Interviewer: What surface does this nanobody cover on its target, the IS66 Orf2 like protein from Planctomycetia?

Designer: A stretch of strands rich in aliphatic and aromatic side chains, together with neighboring loops. All structures and binding effects here are computed, and none has been tested experimentally.

Interviewer: The target sequence is MIALTGSLRVFVCTQPADMRRSFDGLCGMAQNLMKQDPLSGHLFLFRNRNRDRLKILYWNNDGLVIWYKRLEQGTWQVPWRAPHFLIQML

The starting nanobody is QVQLVESGGGLVRTGGSLRLSCAASGSISGVSITKWYRQAPGLQREWIATILFDGKVYYASSVEGRFTGSRENEETVYLYLNNLEPEDTAVYYCEVVDLFRYKRYWGQGTQVTVSS

The predicted pose of the binder on its target:
Amino acid sequence: MIALTGSLRVFVCTQPADMRRSFDGLCGMAQNLMKQDPLSGHLFLFRNRNRDRLKILYWNNDGLVIWYKRLEQGTWQVPWRAPHFLIQML
Amino acid sequence: QVQLVESGGGLVRTGGSLRLSCAASGSISGVSITKWYRQAPGLQREWIATILFDGKVYYASSVEGRFTGSRENEETVYLYLNNLEPEDTAVYYCEVVDLFRYKRYWGQGTQVTVSS
């Protein structure tokens, strides 16, 4: 396991994701669609078409984690075409 | 809008402890990231800790083992400062990155002074 020394980045998938996807499905999207390493420790954000559900996929020190929330009112404000941004840990 | 308030600073002797808090005065999302920084007079701001929305904490090497971060809830995090040394004297700031609103917020800072 390699600790990140510079920055924690957030990558937003610009295409809606099917929320039935779990670990392997979302890893496939990060790897094949977004061209990123799902084991990098960065955060990968996926939302459904209705924008009321968000999954965040990331590798922590010992496993993959999916943080998942359904909004009962409103929508996630993460832009459809949001660029990634750096979250530094220095 | 949202304002962050740091509190818990003060004067403490070497070896002492303090608990800092970073509290939002408005609604922030349950998917936010809180970062702690400090700045001593005449020095550049130093990153010291990052607390994720799930409670995972990353530490700068200068404070690892002495400082402990924790998340109370969506609006409030704590930073426990233990075994304080005079070199820890600084203004401590929090920054929140709200991934729901895609926004960042800063606090005003809280002074920590460690005497010999």

With residues numbered sequentially along each chain, rather than by an antibody scheme, what happens with the binder substitutions V31->L and F53->H?

Designer: This variant is predicted to bind much worse. Originally, V31 in CDR1 rests against target W67 and W76, and F53 in CDR2 against target I56, Y58 and W67. The variant has no reliable pose. A bulkier leucine or a more polar histidine could disturb this hydrophobic patch, but their effects aren't separated.

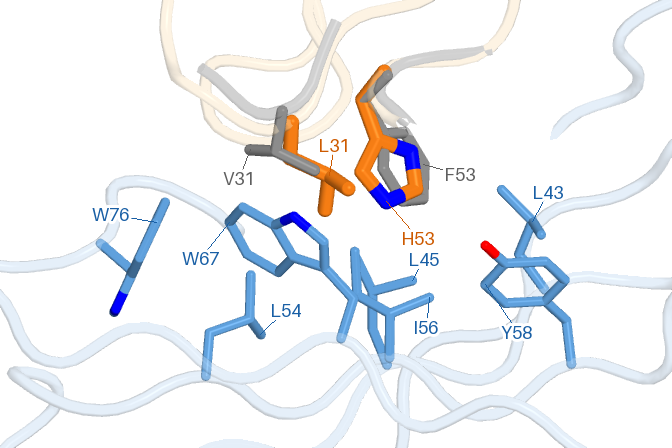
V31->L and F53->H overlaid on the earlier pose near target I56, Y58, W67 and W76, with old side chains gray, new ones orange and target residues blue. Dashes in these pictures mark polar contacts in a single prediction; the text follows the consensus of the predictions, so the two can differ.

Interviewer: What about F53->S alone?

Designer: Predicted binding is again far worse, with no dependable pose. Serine is small and polar, so it probably cannot replace the ring's packing against target I56, Y58 and W67.

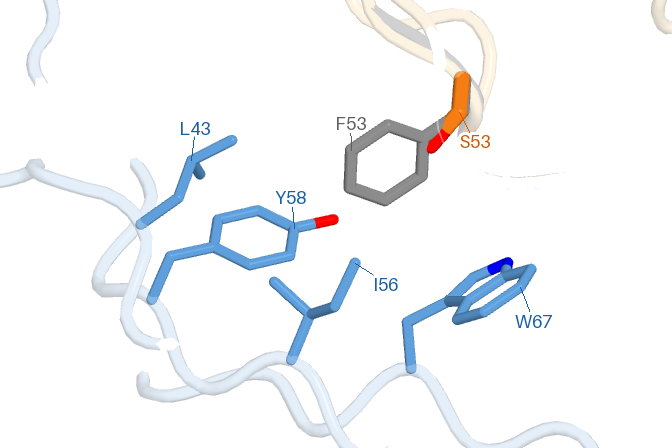
F53->S overlaid on the earlier pose beside target L43, I56, Y58 and W67.

Interviewer: And I33->L with F100->Y?

Designer: The prediction is essentially unchanged. In CDR1, I33 only grazes target L43, while leucine packs against it. In CDR3, tyrosine keeps the phenylalanine's contacts with target L71 and W76 and its backbone-to-backbone hydrogen bond with target Q77. The starting design remains the running best.

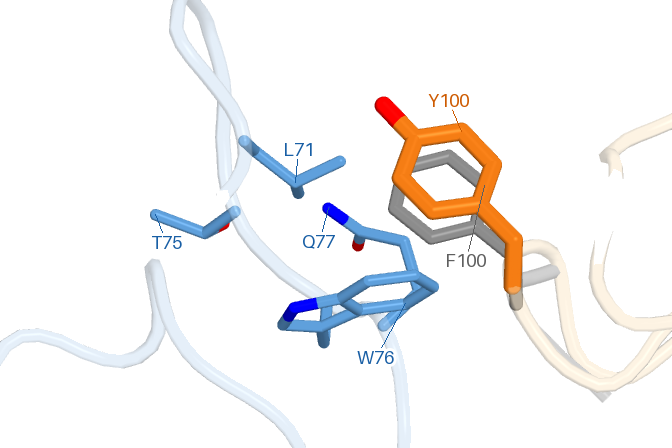
F100->Y beside target L71, T75, W76 and Q77.

Interviewer: How does F53->Y fare?

Designer: It is predicted to bind far worse, and no pose is trustworthy. Tyrosine adds only a hydroxyl, so I infer that the patch at target I56, Y58 and W67 has little room for it, or no partner to offset its burial.

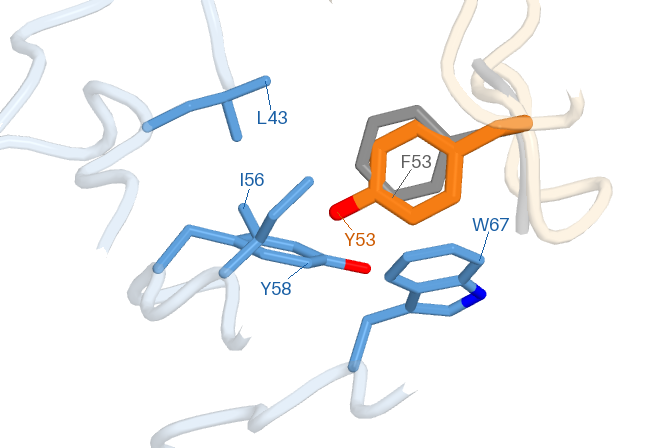
F53->Y among target L43, I56, Y58 and W67.

Interviewer: What does G30->R do in CDR1?

Designer: The variant is predicted to bind worse. Glycine just brushes target W67, and with arginine the pose becomes uncertain. A long positive side chain may be unwelcome near target K69.

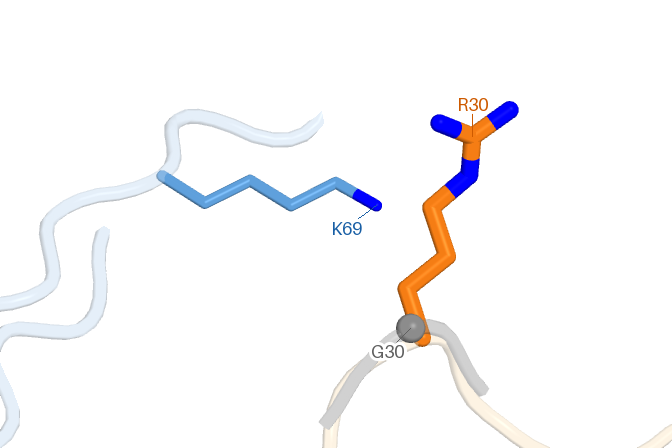
G30->R near target K69.

Interviewer: And F100->E?

Designer: Predicted binding stays about level. Glutamate still touches target W76, but loses the contact with target L71 and the backbone bond to target Q77. Binder K56 also comes away from target N60. The contacts don't explain why these losses cost so little.

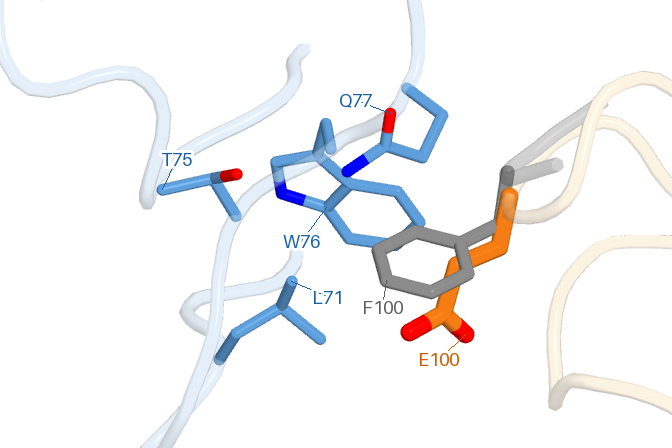
F100->E beside target L71, T75, W76 and Q77.

Interviewer: What about F100->L?

Designer: It is predicted to bind about as well as the running best. Leucine likewise keeps target W76 while giving up L71 and the Q77 bond. The pose shifts: binder V31 leaves target W76, binder T50 meets target M89, and binder V97 and L99 reach target I87. Those gains may offset the losses.

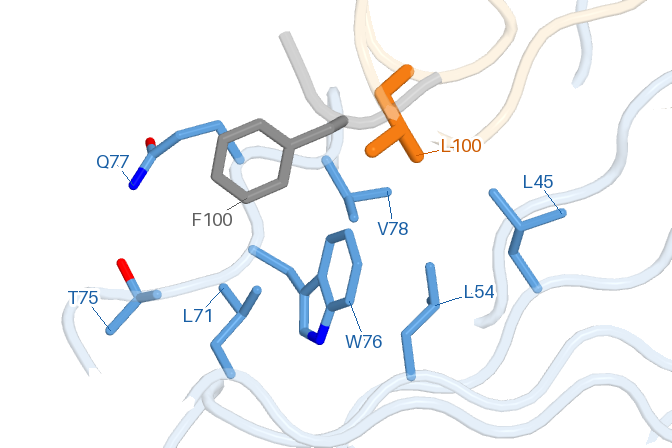
F100->L with target L71, W76, Q77 and V78.

Interviewer: How about G30->P?

Designer: There is no real change in predicted binding. A glancing contact with target W67 becomes one with target K69, and binder K56 loses its packing on target N60. Glycine's flexibility seems dispensable, so arginine's trouble more likely comes from length or charge.

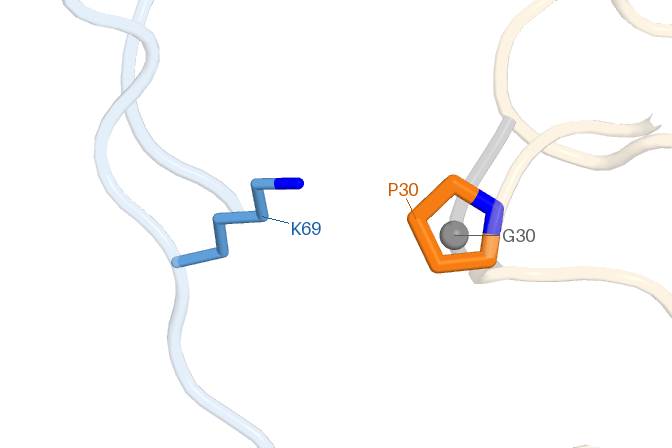
G30->P near target K69.

Interviewer: What comes of K35->M with L99->K?

Designer: Together they are predicted to bind much worse, and the variant has no credible pose. K35 in CDR1 hardly reaches target Q88, whereas L99 in CDR3 lies against target F85. Putting a charge into that hydrophobic contact is a plausible cause, though the methionine may contribute.

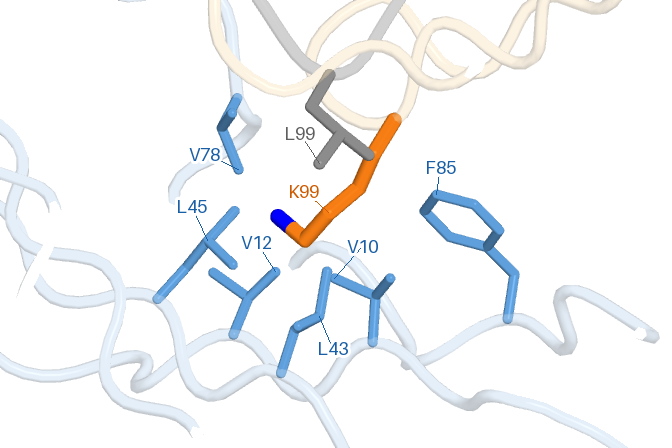
L99->K overlaid on the earlier pose near target V10, L45, V78 and F85.

Interviewer: And F53->Y with K56->L?

Designer: This pair is predicted to bind worse, again without a reliable pose. In CDR2, K56 packs on target N60 and hydrogen-bonds to target N61, a bond leucine's side chain cannot make. But tyrosine in place of F53 is already harmful alone, so the loss needn't come from leucine.

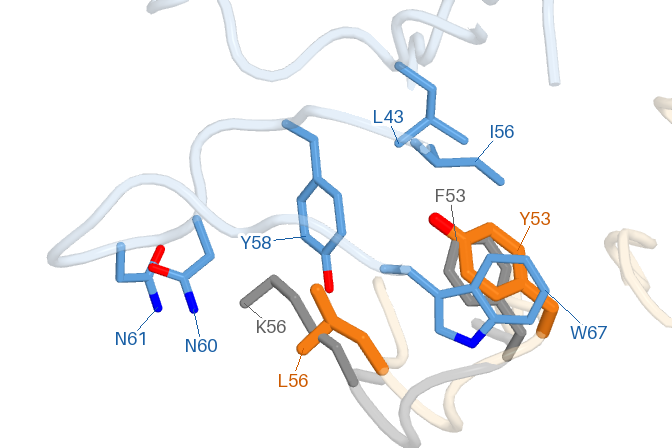
F53->Y and K56->L near target I56, Y58, N60, N61 and W67.

Interviewer: What happens with T50->G in CDR2?

Designer: The prediction barely moves. Neither threonine nor glycine holds a consistent target contact in this pose, so there seems little to lose.

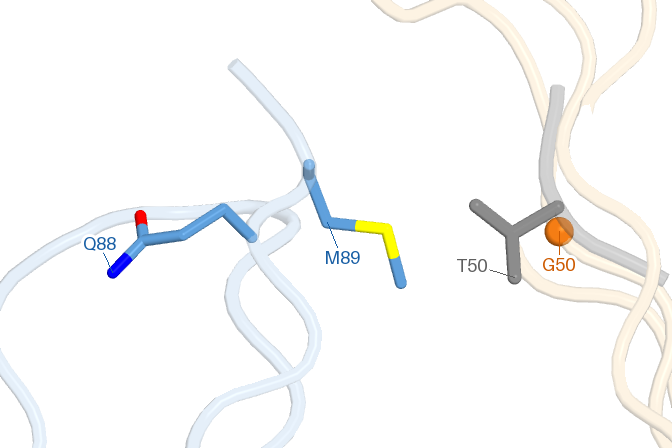
T50->G near target Q88 and M89.

Interviewer: What about the binder's Y58->F with Y102->G?

Designer: Predicted binding is much the same. In CDR2, binder Y58 has no lasting contact, while phenylalanine reaches target L4. In CDR3, glycine gives up Y102's packing on target P79 and F85. The changes may cancel, or both may matter little.

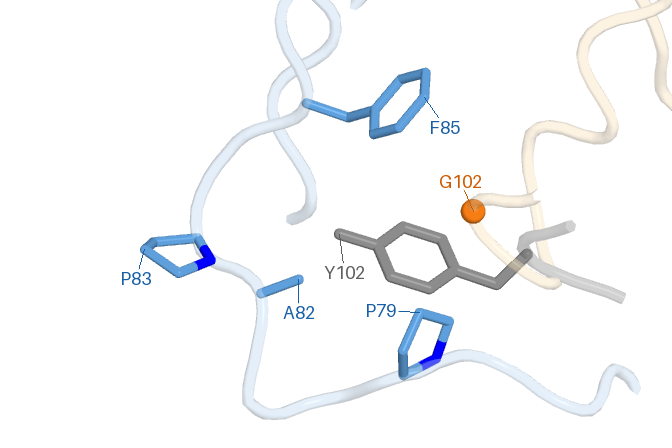
Y102->G near target P79, A82, P83 and F85.

Interviewer: And V31->E with I33->L?

Designer: The variant is predicted to bind worse, and its pose is unresolved. V31 normally sits against target W67 and W76, while I33 skims target L43. Since I33->L is tolerated in another pairing, suspicion falls on glutamate, whose charge would suit those tryptophans poorly. The running best is still the starting design.

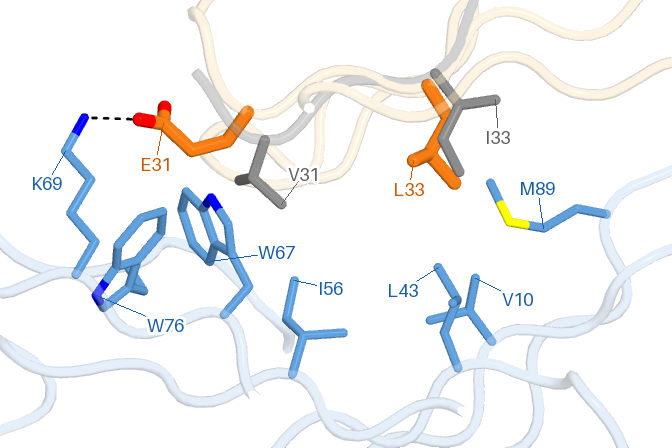
V31->E and I33->L near target L43, W67, K69 and W76.

Interviewer: How does F100->R fare?

Designer: It is predicted to bind better and becomes the running best. Arginine keeps the packing on target L71 and W76 and the backbone bond with target Q77, and adds a hydrogen bond to the backbone of target Q73. Its long stem apparently stands in for the ring while its tip donates to the loop. Tyrosine, glutamate and leucine make no such bond, which may explain their level results.

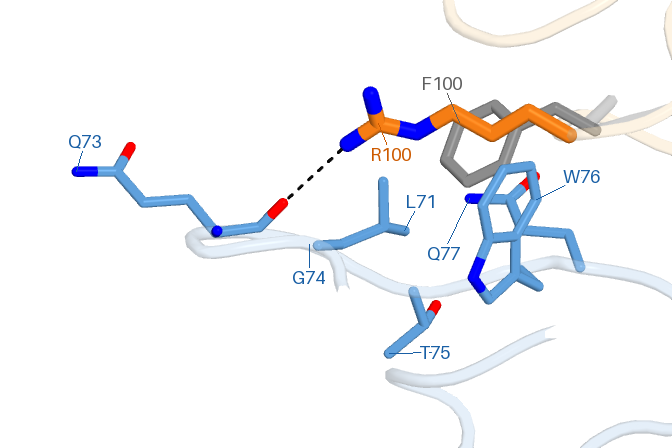
F100->R beside target L71, Q73, T75, W76 and Q77.

Interviewer: On that design, what do R101->Y and Y102->L do?

Designer: The pair is predicted to bind better still, and both are carried forward. R101 scarcely touches target Q77, whereas tyrosine packs against it. Y102, by now on target V78, P79 and M89, gives way to a leucine that keeps V78 and P79. Binder L99 also gains target V10. CDR3 may be seating more snugly, but neither substitution can be credited alone.

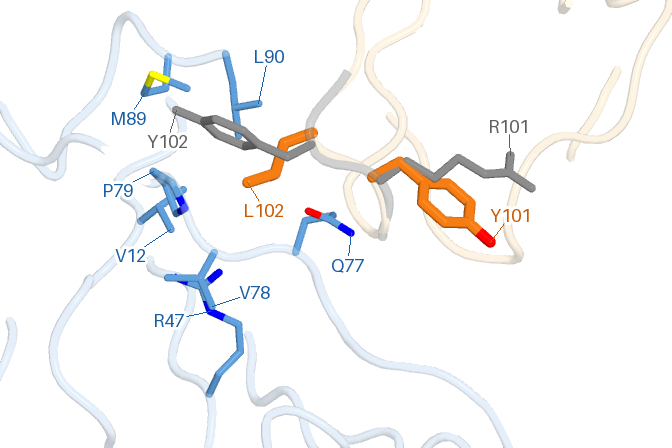
R101->Y and Y102->L near target Q77, V78, P79 and M89.

Interviewer: What about K56->R?

Designer: It is predicted to bind about the same, so lysine stays. The hydrogen bond to target N61 is exchanged for packing on target N60, and binder Y101 loses its contact with target Q77. Either long, positive side chain appears acceptable here.

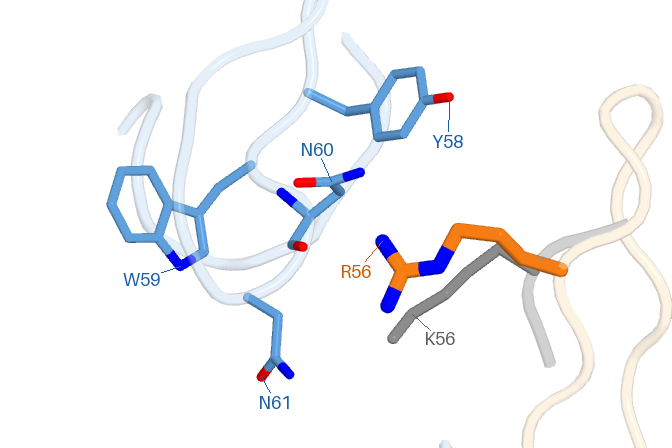
K56->R near target Y58, W59, N60 and N61.

Interviewer: And the binder's Y58->Q?

Designer: This variant is predicted to bind better and takes over as the running best. Tyrosine now packs on target L8, which glutamine only grazes. Meanwhile binder K35 gains packing and a hydrogen bond with target S7, and binder Y101 lets go of target Q77. The benefit looks indirect: removing the ring may let the target's S7 loop settle against the nanobody.

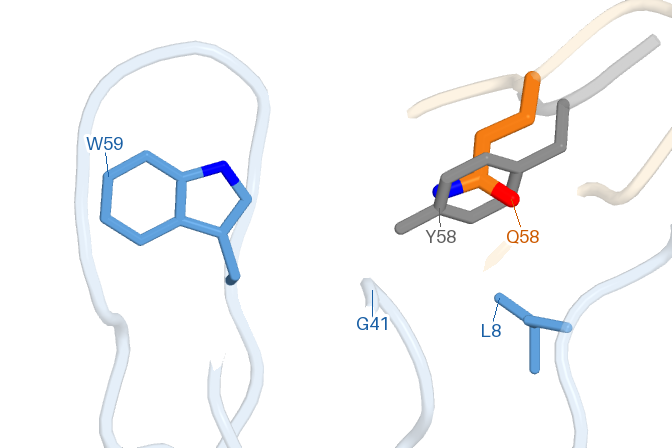
Binder Y58->Q near target L8, G41 and W59.

Interviewer: Which design is best overall?

Designer: The one carrying Y58->Q, F100->R, R101->Y and Y102->L. It is predicted to bind far better than the start, with a confidently modeled interface.

Its sequence is QVQLVESGGGLVRTGGSLRLSCAASGSISGVSITKWYRQAPGLQREWIATILFDGKVQYASSVEGRFTGSRENEETVYLYLNNLEPEDTAVYYCEVVDLRYLKRYWGQGTQVTVSS

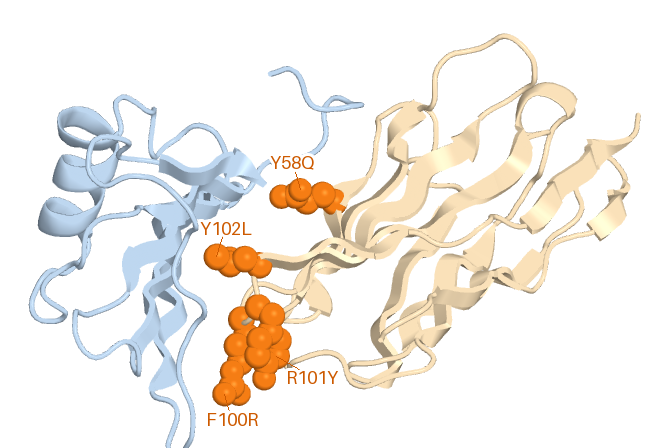
The final complex, with the target pale blue, the binder pale orange and side chains that differ from the start as orange spheres.

Interviewer: What does this target want from a binder?

Designer: The predictions favor a hydrophobic center, with binder F53 on target I56, Y58 and W67, and binder V31 on target W67 and W76. In CDR3, they favor aliphatic side chains: V97 on target L90, L99 on target V10 and L45, and L102 on target Q77, P79 and L90.

Around that center, they favor hydrogen bonds. Binder R100 packs on target L71 and W76 while bonding to the backbone of Q73, T75 and Q77. Binder D54 bonds to target Y58. Binder K35, T50 and framework W47 all bond to target S7, an arrangement that appears with glutamine at binder position 58.

The models argue against serine or even tyrosine at binder position 53, and against arginine at 30. Charges at 31 and 99 also look best avoided, though that evidence comes only from paired substitutions.